What a small helical binder needs against a lactadherin-like protein

The most distinctive residue of this site is a tryptophan held out in a surface loop, where a binder can lay side chains against it. The target is a lactadherin-like protein from the soft coral Dendronephthya gigantea, and the sequence shown may be only one of its domains. The binder is a helical miniprotein of 86 residues. All structures here are models, and whether a change helps or hurts binding is a computed forecast that no experiment has checked.

Target sequence: MVNTIPCKAGEKTLGVEDNKKVKDSQLTSSSYWKTSHSAAYGRVFNHSGKWGRGWRAGIDNKNQWIQVDLGEKEVVSGIATQRGRYYQNHDHACLVKTYSVEHSLNGTTFESYKDGGVDKIFDGNSDYKTIVKNVLFPPITARYIRIHPVSWHVNICMRIELYGCY

Starting binder sequence: MKSYEERLEELFEKAKNVKTKKDFDDIMDAFEDFGDFLIKKLGFKEDTAWKAYNKFGNVVHYFLKTGDKSGFKETKEKILEIIRND

Here is the predicted structure of the unmutated complex.
């Protein structure tokens, strides 16, 4: 059971999974490993690519991010993350273990999502199968969301979905 | 049919010519085909192919950034060890 309720009228996906709702050009990143691991592949349930699924950063350090341009201001209430995958998914995957969040209305001035005056560090993925959803409480009004990996297994890689309020 | 040793050697020879991001995309795509060969034709574990892929990708990515291919020989030997210890 979710311990927090960020939306009075219910919660919806913001459609990162669907490239007809959030186009490939609306997904960008600080870097990427190879083109088939660019931000456009960083959508939950994306199965494109033979050996890579999701966004994979070009370098594994704390300065990396994936960004969603939602196209308009949205009330963002949650983030789901999924591990990357190299082949048919079995025992080994890259994944982001923890991350922080930045948000922006204009795409140039970003603010960190904070808890108690410090950057909130969210627990992300820890196994090869679970999609992990984190609640933003309070929710935020933003057009741009950046997810900044803080710790990871093997490599920085992830697939994401965003949630918002009706 | 070329052995996996011969295929790996050819991949490292091709890797010496990686100069651009597109070249990196292409050589890593070729390595994915090699990984498929290991798994689907030779029956190796996916984990073995993944470990080989990462070691190859890391040394070639370093070469793309720096021009330094001095790690190619050692990395090839490590990949062969990984495959042989499947």
């Amino acid at each position: 059971m979710v311990n927090t309720i960020p939306c009075k009228a219910g919660e919806k996906t913001l459609g990162v999974e669907d490239n007809k709702k959030v186009k490939d050009s609306q997904l960008t990143s600080s870097s990427y490993w190879k083109t088939s691991h660019s931000a456009a592949y960083g959508r939950v349930f994306n199965h494109s690519g033979k050996w890579g699924r999701g966004w994979r950063a070009g370098i594994d350090n704390k300065n990396q991010w994936i960004q969603v341009d939602l196209g308009e201001k949205e009330v963002v209430s949650g983030i789901a993350t999924q591990r990357g995958r190299y082949y048919q998914n079995h025992d080994h995957a890259c994944l982001v273990k923890t991350y922080s969040v930045e948000h922006s209305l204009n795409g140039t001035t970003f603010e960190s999502y904070k808890d108690g005056g410090v950057d909130k560090i969210f627990d992300g993925n820890s196994d090869y199968k679970t999609i992990v959803k984190n609640v933003l409480f309070p929710p935020i009004t933003a057009r741009y969301i950046r997810i900044h990996p803080v710790s990871w297994h093997v490599n920085i890689c992830m697939r994401i979905e965003l949630y918002g309020c009706y | 049919m070329k052995s996996y040793e011969e295929r790996l050697e050819e991949l490292f020879e091709k890797a010496k010519n990686v100069k651009t991001k597109k070249d990196f995309d292409d050589i890593m795509d070729a390595f994915e085909d090699f990984g498929d060969f290991l798994i689907k034709k030779l029956g190796f574990k996916e984990d073995t192919a993944w470990k080989a892929y990462n070691k190859f990708g890391n040394v070639v990515h370093y070469f793309l950034k720096t021009g330094d291919k001095s790690g190619f020989k050692e990395t090839k030997e490590k990949i062969l060890e990984i495959i042989r210890n499947d």

The tryptophan is W33 of the target. Beside it lie Y32, K34 and T35, and the site continues through R56, G58, I59 and D60 to Y86, Y87, Q88 and H92. In the starting design, helix 2 of the binder covers the W33 side with K21, F24, D25, M28, D29 and E32, while D36 reaches K50 and W51. Helix 3 brings W50 to Y86, Y53 to W33 and W51, and H61 to W33. The starting design is the first working design, and each variant below is compared with the working design of its moment.

Does the D25L + K65R variant, with one mutation in helix 2 and one in helix 3, represent an improvement in binding to the target?

Result: No, a large regression is predicted, and the working design stays. D25 hydrogen-bonds to T35, both side chain and backbone, and lies against K34. The model finds no trustworthy placement for L25 or R65. Leucine cannot form hydrogen bonds through its side chain, which probably hurts here. K65 had no steady target contact, so it is the less likely culprit, but the pair is not separated.

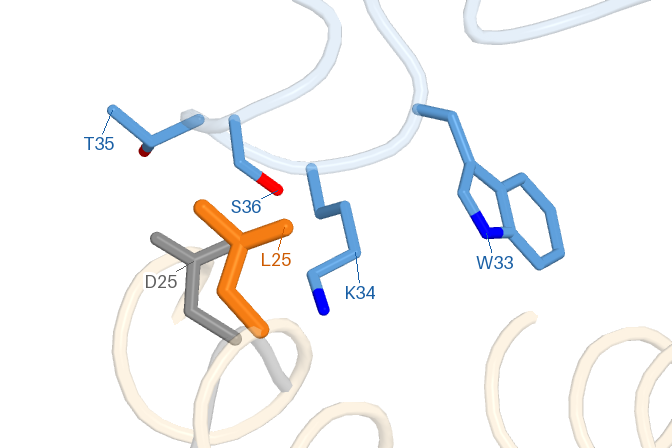
Binder mutation D25L, laid onto the earlier design's pose, near target residues W33, K34, T35 and S36; the old side chain is gray, the new one orange and the target blue. The close-ups each come from a single predicted structure, whose polar contacts are dashed; the description keeps to bonds found in a majority of the models.

In a hypothetical where the working design acquires D36W in helix 2 and E46R in the loop before helix 3, which direction would binding move?

Result: Downward, by prediction, so neither mutation is kept. D36 forms a salt bridge with K50 and a hydrogen bond to W51, and E46 lies against Y87. Neither replacement has a reliable modelled position. Tryptophan has no negative charge to offer K50, a plausible reason for the loss, though E46R may share the blame.

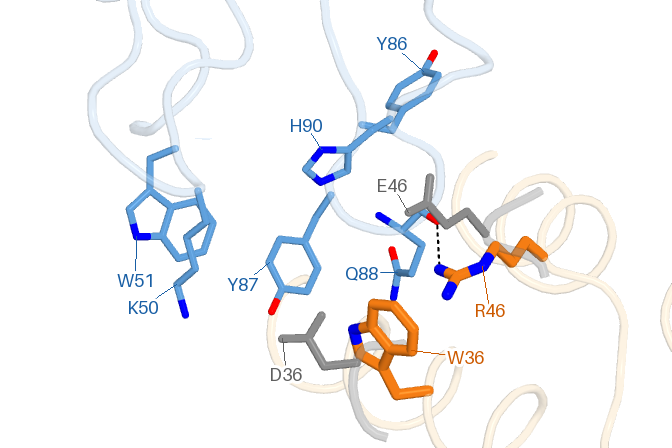
Binder mutations D36W and E46R near target residues K50, W51, Y86, Y87, Q88 and H90.

Where does the F24T + W50P variant, mutated in helix 2 and helix 3, land relative to the working design?

Result: Above it, according to the prediction, and it becomes the new working design. T24 loses F24's steady contact with W33 and K34. P50, however, touches Y86, Y87 and H92, where W50 met only Y86. The whole pose shifts: M28 reaches W33, E32 hydrogen-bonds to Q88 and A49 meets Y87, while D33 gives up its salt bridge with K50. The wider contact around Y87 may explain the gain, but the two mutations are not separated here.

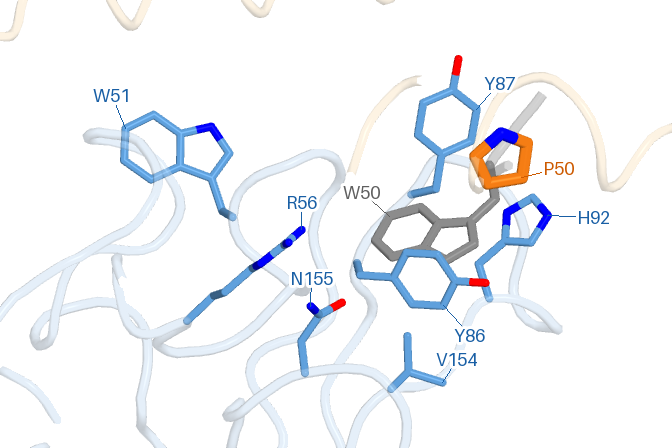
Binder mutation W50P near target residues W51, R56, Y86, Y87, H92, V154 and N155.

Does the K21Q + N58Q variant, mutated in helix 2 and helix 3, represent an improvement in binding to the target?

Result: Yes, a predicted improvement, and both mutations are carried forward. Q21 still touches Y32 and hydrogen-bonds to the backbone of W33, but no longer lies against K34. Q58 settles on W33, which N58 only grazed. D25 also regains its contact with T35, and H61 meets G58. Removing a positive charge near the target's K34 may help, as may the longer side chain at 58; the pair cannot be divided.

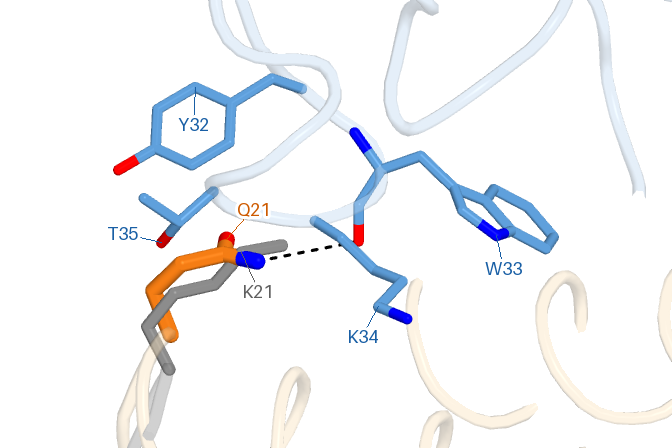
Binder mutation K21Q near target residues Y32, W33, K34 and T35.

In a hypothetical where the working design acquires A49W in helix 3, which direction would binding move?

Result: Downward, the model expects, and A49 stays. Both the small alanine and the large tryptophan rest on Y87. Q21 gains a hydrogen bond to the backbone of Y32, while D25 loses its contact with T35. These changes explain little; tryptophan's bulk may simply be awkward in this spot.

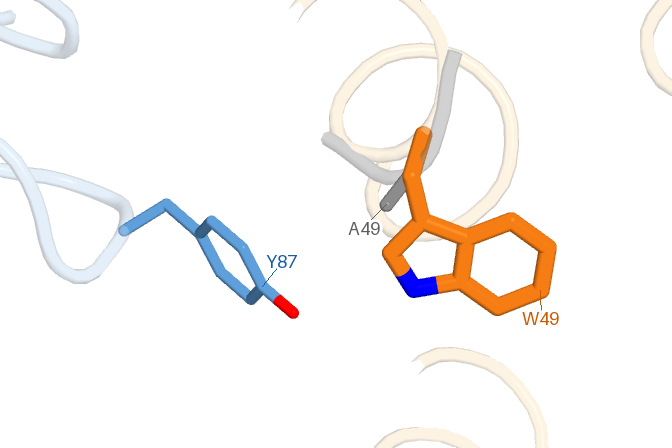
Binder mutation A49W near target residue Y87.

Where does the D36E + P50R variant, mutated in helix 2 and helix 3, land relative to the working design?

Result: Far below it, in the prediction, so the working design is unchanged. There are gains on paper: E36 hydrogen-bonds to Q88, which D36 only brushed, and R50 hydrogen-bonds to Y86 while touching H92. But P50's contact with Y87 disappears, and so does A49's. Losing that nonpolar contact with an aromatic ring may outweigh the new polar ones, although D36E is also in play.

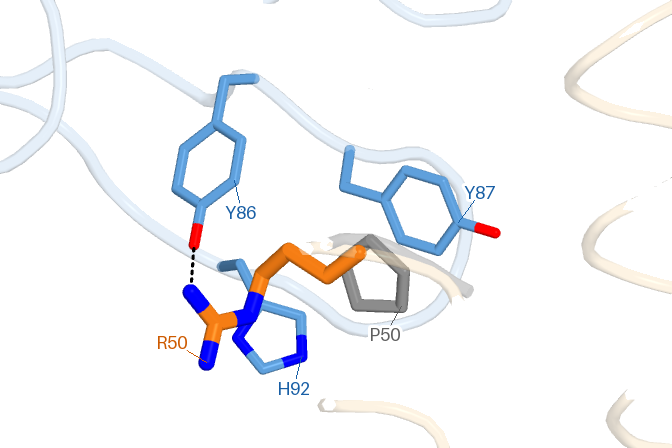
Binder mutation P50R near target residues Y86, Y87 and H92.

Does the T24F variant, a single mutation in helix 2, represent an improvement in binding to the target?

Result: Yes, binding is predicted to improve, and F24 returns to the working design. T24 merely grazed W33, whereas F24 lies on both W33 and K34. E32 also gains a salt bridge with R53, and P50 meets Y86 again, while M28 leaves W33. A large aromatic side chain probably suits the exposed tryptophan better than a small polar one. Because this mutation stands alone, the gain belongs to it.

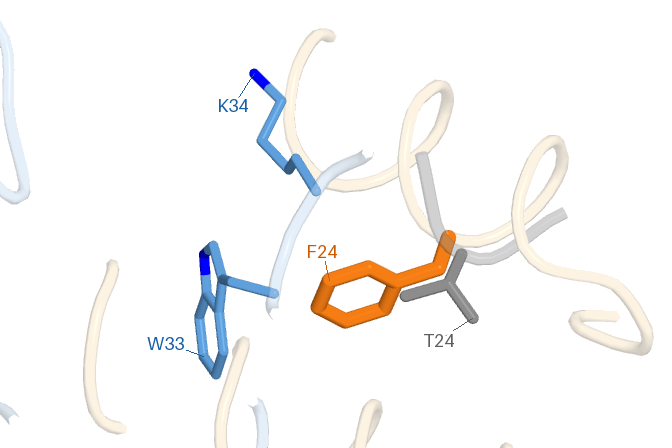
Binder mutation T24F near target residues W33 and K34.

In a hypothetical where the working design acquires K22F in helix 2 and P50E in helix 3, which direction would binding move?

Result: Steeply downward, by prediction, and both are dropped. P50 rests on Y86, Y87 and H92, while K22 has no steady target contact. Neither F22 nor E50 can be placed with confidence. A charged glutamate probably suits the aromatic surface less well than proline, but an added contribution from K22F cannot be excluded.

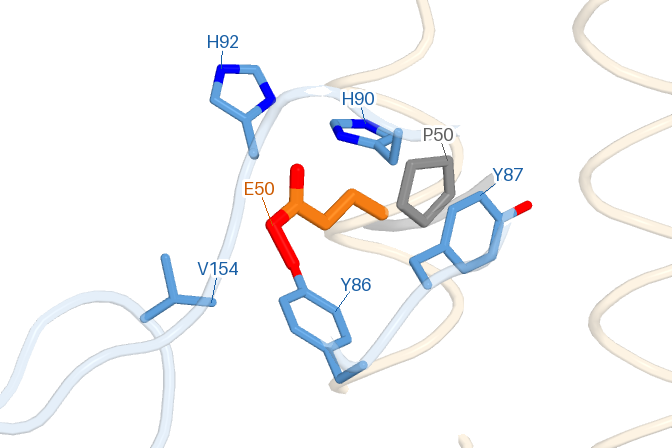
Binder mutation P50E near target residues Y86, Y87, H90, H92 and V154.

Where does the Q21D + D25W variant, with both mutations in helix 2, land relative to the working design?

Result: Far below it, the model predicts, so Q21 and D25 remain. Q21 touches Y32 and hydrogen-bonds to the backbone of W33; D25 holds T35 and touches K34. The modelled positions of both replacements are too uncertain to read. Tryptophan gives up aspartate's charge and adds much bulk, a likely problem, but the share due to Q21D is unknown.

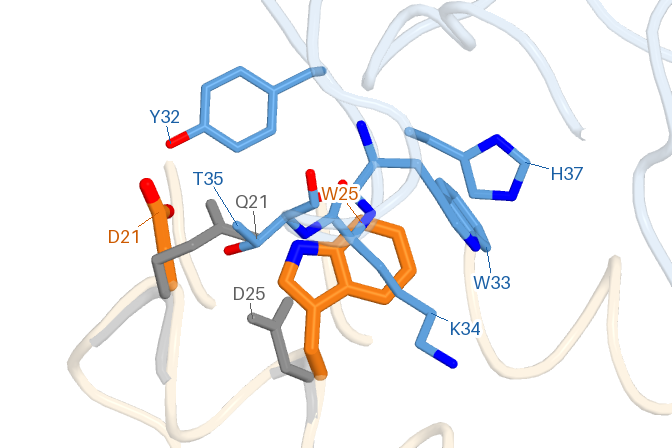
Binder mutations Q21D and D25W, laid onto the earlier design's pose, near target residues Y32, W33, K34, T35 and H37.

Does the F24T + E32K variant, again with both mutations in helix 2, represent an improvement in binding to the target?

Result: No, a predicted regression, and the working design holds. T24 is back to grazing W33. E32 had salt bridges with K34 and R53 and a hydrogen bond to Q88; K32 instead sits close to K34, positive beside positive, and touches Y87. That repulsion probably adds to the cost of losing F24, though the two effects are not measured apart.

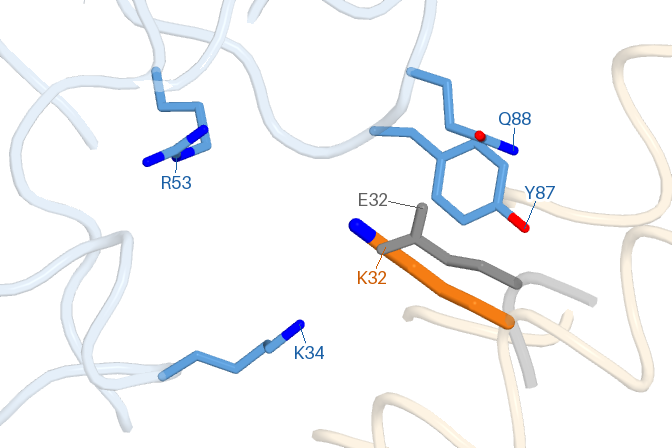
Binder mutation E32K near target residues K34, R53, Y87 and Q88.

In a hypothetical where the working design acquires E32D in helix 2 and P50N in helix 3, which direction would binding move?

Result: Far downward, as predicted, and neither is adopted. D32 keeps its hydrogen bond to Q88 but loses the salt bridges with K34 and R53. N50 hydrogen-bonds to H92 and still touches Y86, yet leaves Y87. Q58 also lets go of W33. Aspartate is shorter than glutamate, so it may not reach the positive residues; the loss at 50 could matter as much.

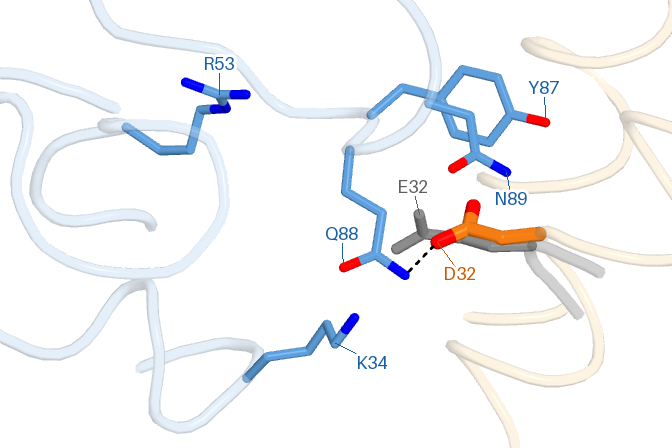
Binder mutation E32D near target residues K34, R53, Y87, Q88 and N89.

Where does the D25N + E46K variant, mutated in helix 2 and the following loop, land relative to the working design?

Result: About on par, by prediction, so the working design is kept. N25 retains the hydrogen bonds to the side chain and backbone of T35 and the contact with K34, losing only its packing on T35. Position 46 hardly meets the target before or after. Keeping those hydrogen bonds may be what lets asparagine stand in for aspartate.

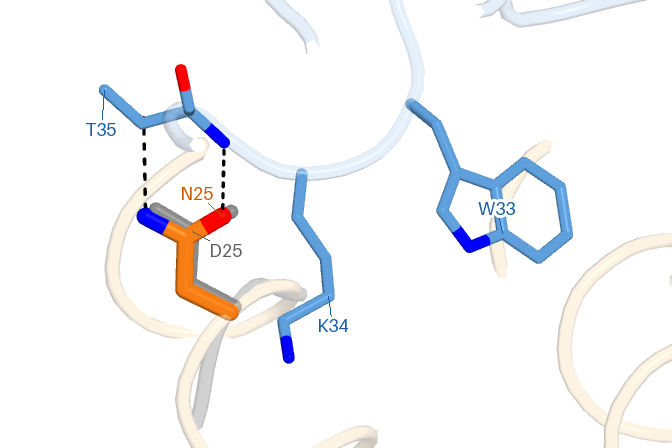
Binder mutation D25N near target residues W33, K34 and T35.

Does the Y53L + H61D variant, with both mutations in helix 3, represent an improvement in binding to the target?

Result: No, a large predicted regression, and both are rejected. Y53 hydrogen-bonds to W33 and lies on W33 and Y87. H61 touches W33 and G58 and hydrogen-bonds to the backbone of Y32 and G58. The model cannot settle either replacement. Both remove a ring near W33, and leucine also lacks tyrosine's hydroxyl, so the loss is unsurprising, but it cannot be assigned to one position.

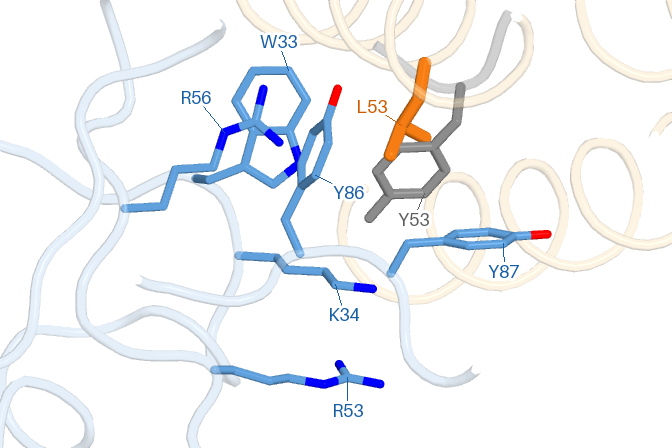
Binder mutation Y53L near target residues W33, K34, R53, R56, Y86 and Y87.

In a hypothetical where the working design acquires Q58E and H61Y, both in helix 3, which direction would binding move?

Result: Upward, the prediction says, and both enter the working design. Y61 touches W33, G58 and I59, although H61's backbone hydrogen bonds are gone. E58 gives up Q58's contact with W33 and sits near D60, negative beside negative, which should not help in itself. The larger aromatic ring at 61 is therefore the likelier source of the gain, but no variant tests it alone.

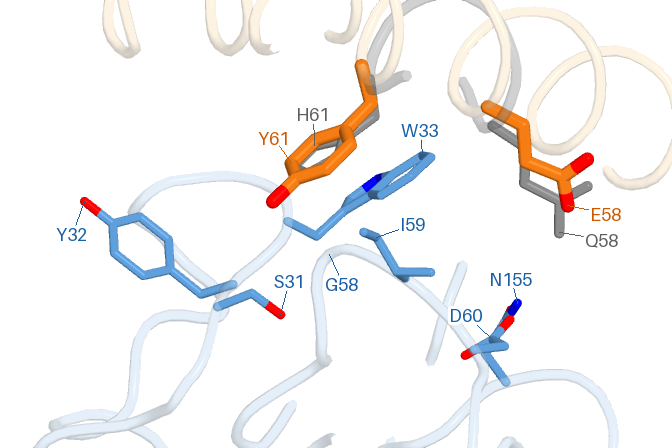
Binder mutations Q58E and H61Y near target residues S31, Y32, W33, G58, I59, D60 and N155.

Where does the F24Y + D25T variant, with neighboring mutations in helix 2, land relative to the working design?

Result: Far below it, by prediction, and F24 and D25 stay. F24 covers W33 and K34, and D25 holds T35. Neither new side chain has a dependable modelled position. Threonine is polar but smaller than aspartate, so it may fall short of the same bonds; whether tyrosine's added hydroxyl also hurts is unclear.

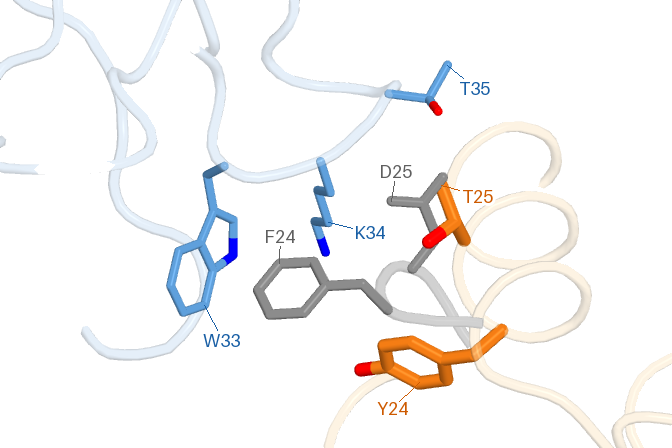
Binder mutations F24Y and D25T near target residues W33, K34 and T35.

The best design overall is therefore the one that gained Q58E and H61Y. It differs from the start by K21Q, W50P, N58E and H61Y, and is predicted to bind far better than the start.

Final binder sequence: MKSYEERLEELFEKAKNVKTQKDFDDIMDAFEDFGDFLIKKLGFKEDTAPKAYNKFGEVVYYFLKTGDKSGFKETKEKILEIIRND

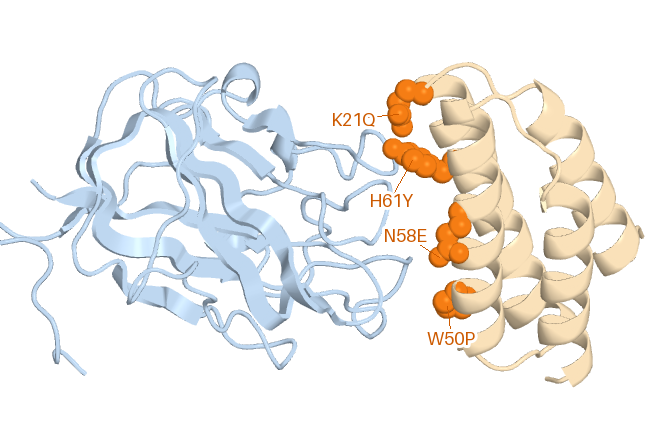
The whole final complex, with the target pale blue, the binder pale orange and the side chains that differ from the start shown as orange spheres.

What does this target want from a binder? The predictions favor aromatic side chains around W33: phenylalanine at 24, which beats threonine when tested alone, with tyrosine at 53 and, more tentatively, at 61. Position 25 wants a side chain that keeps its hydrogen bonds to T35. Aspartate does this and asparagine seems tolerable, while every variant with leucine, tryptophan or threonine there falls far behind, always with a second mutation present.

Near K34, negative charge suits D29 and E32; lysine or the shorter aspartate at 32 appears in losing pairs. Glutamine at 21 keeps the contact with Y32 and the W33 backbone without adding positive charge. Around Y86, Y87 and H92, proline at 50 is favored, and arginine, glutamate and asparagine all accompany large losses. Alanine at 49 is better left small, since tryptophan loses on its own. Position 36 is best kept as aspartate on present evidence, and the benefit of glutamate at 58 remains unproven. Above all, avoid trading contact with W33 or Y87 for a few new polar bonds.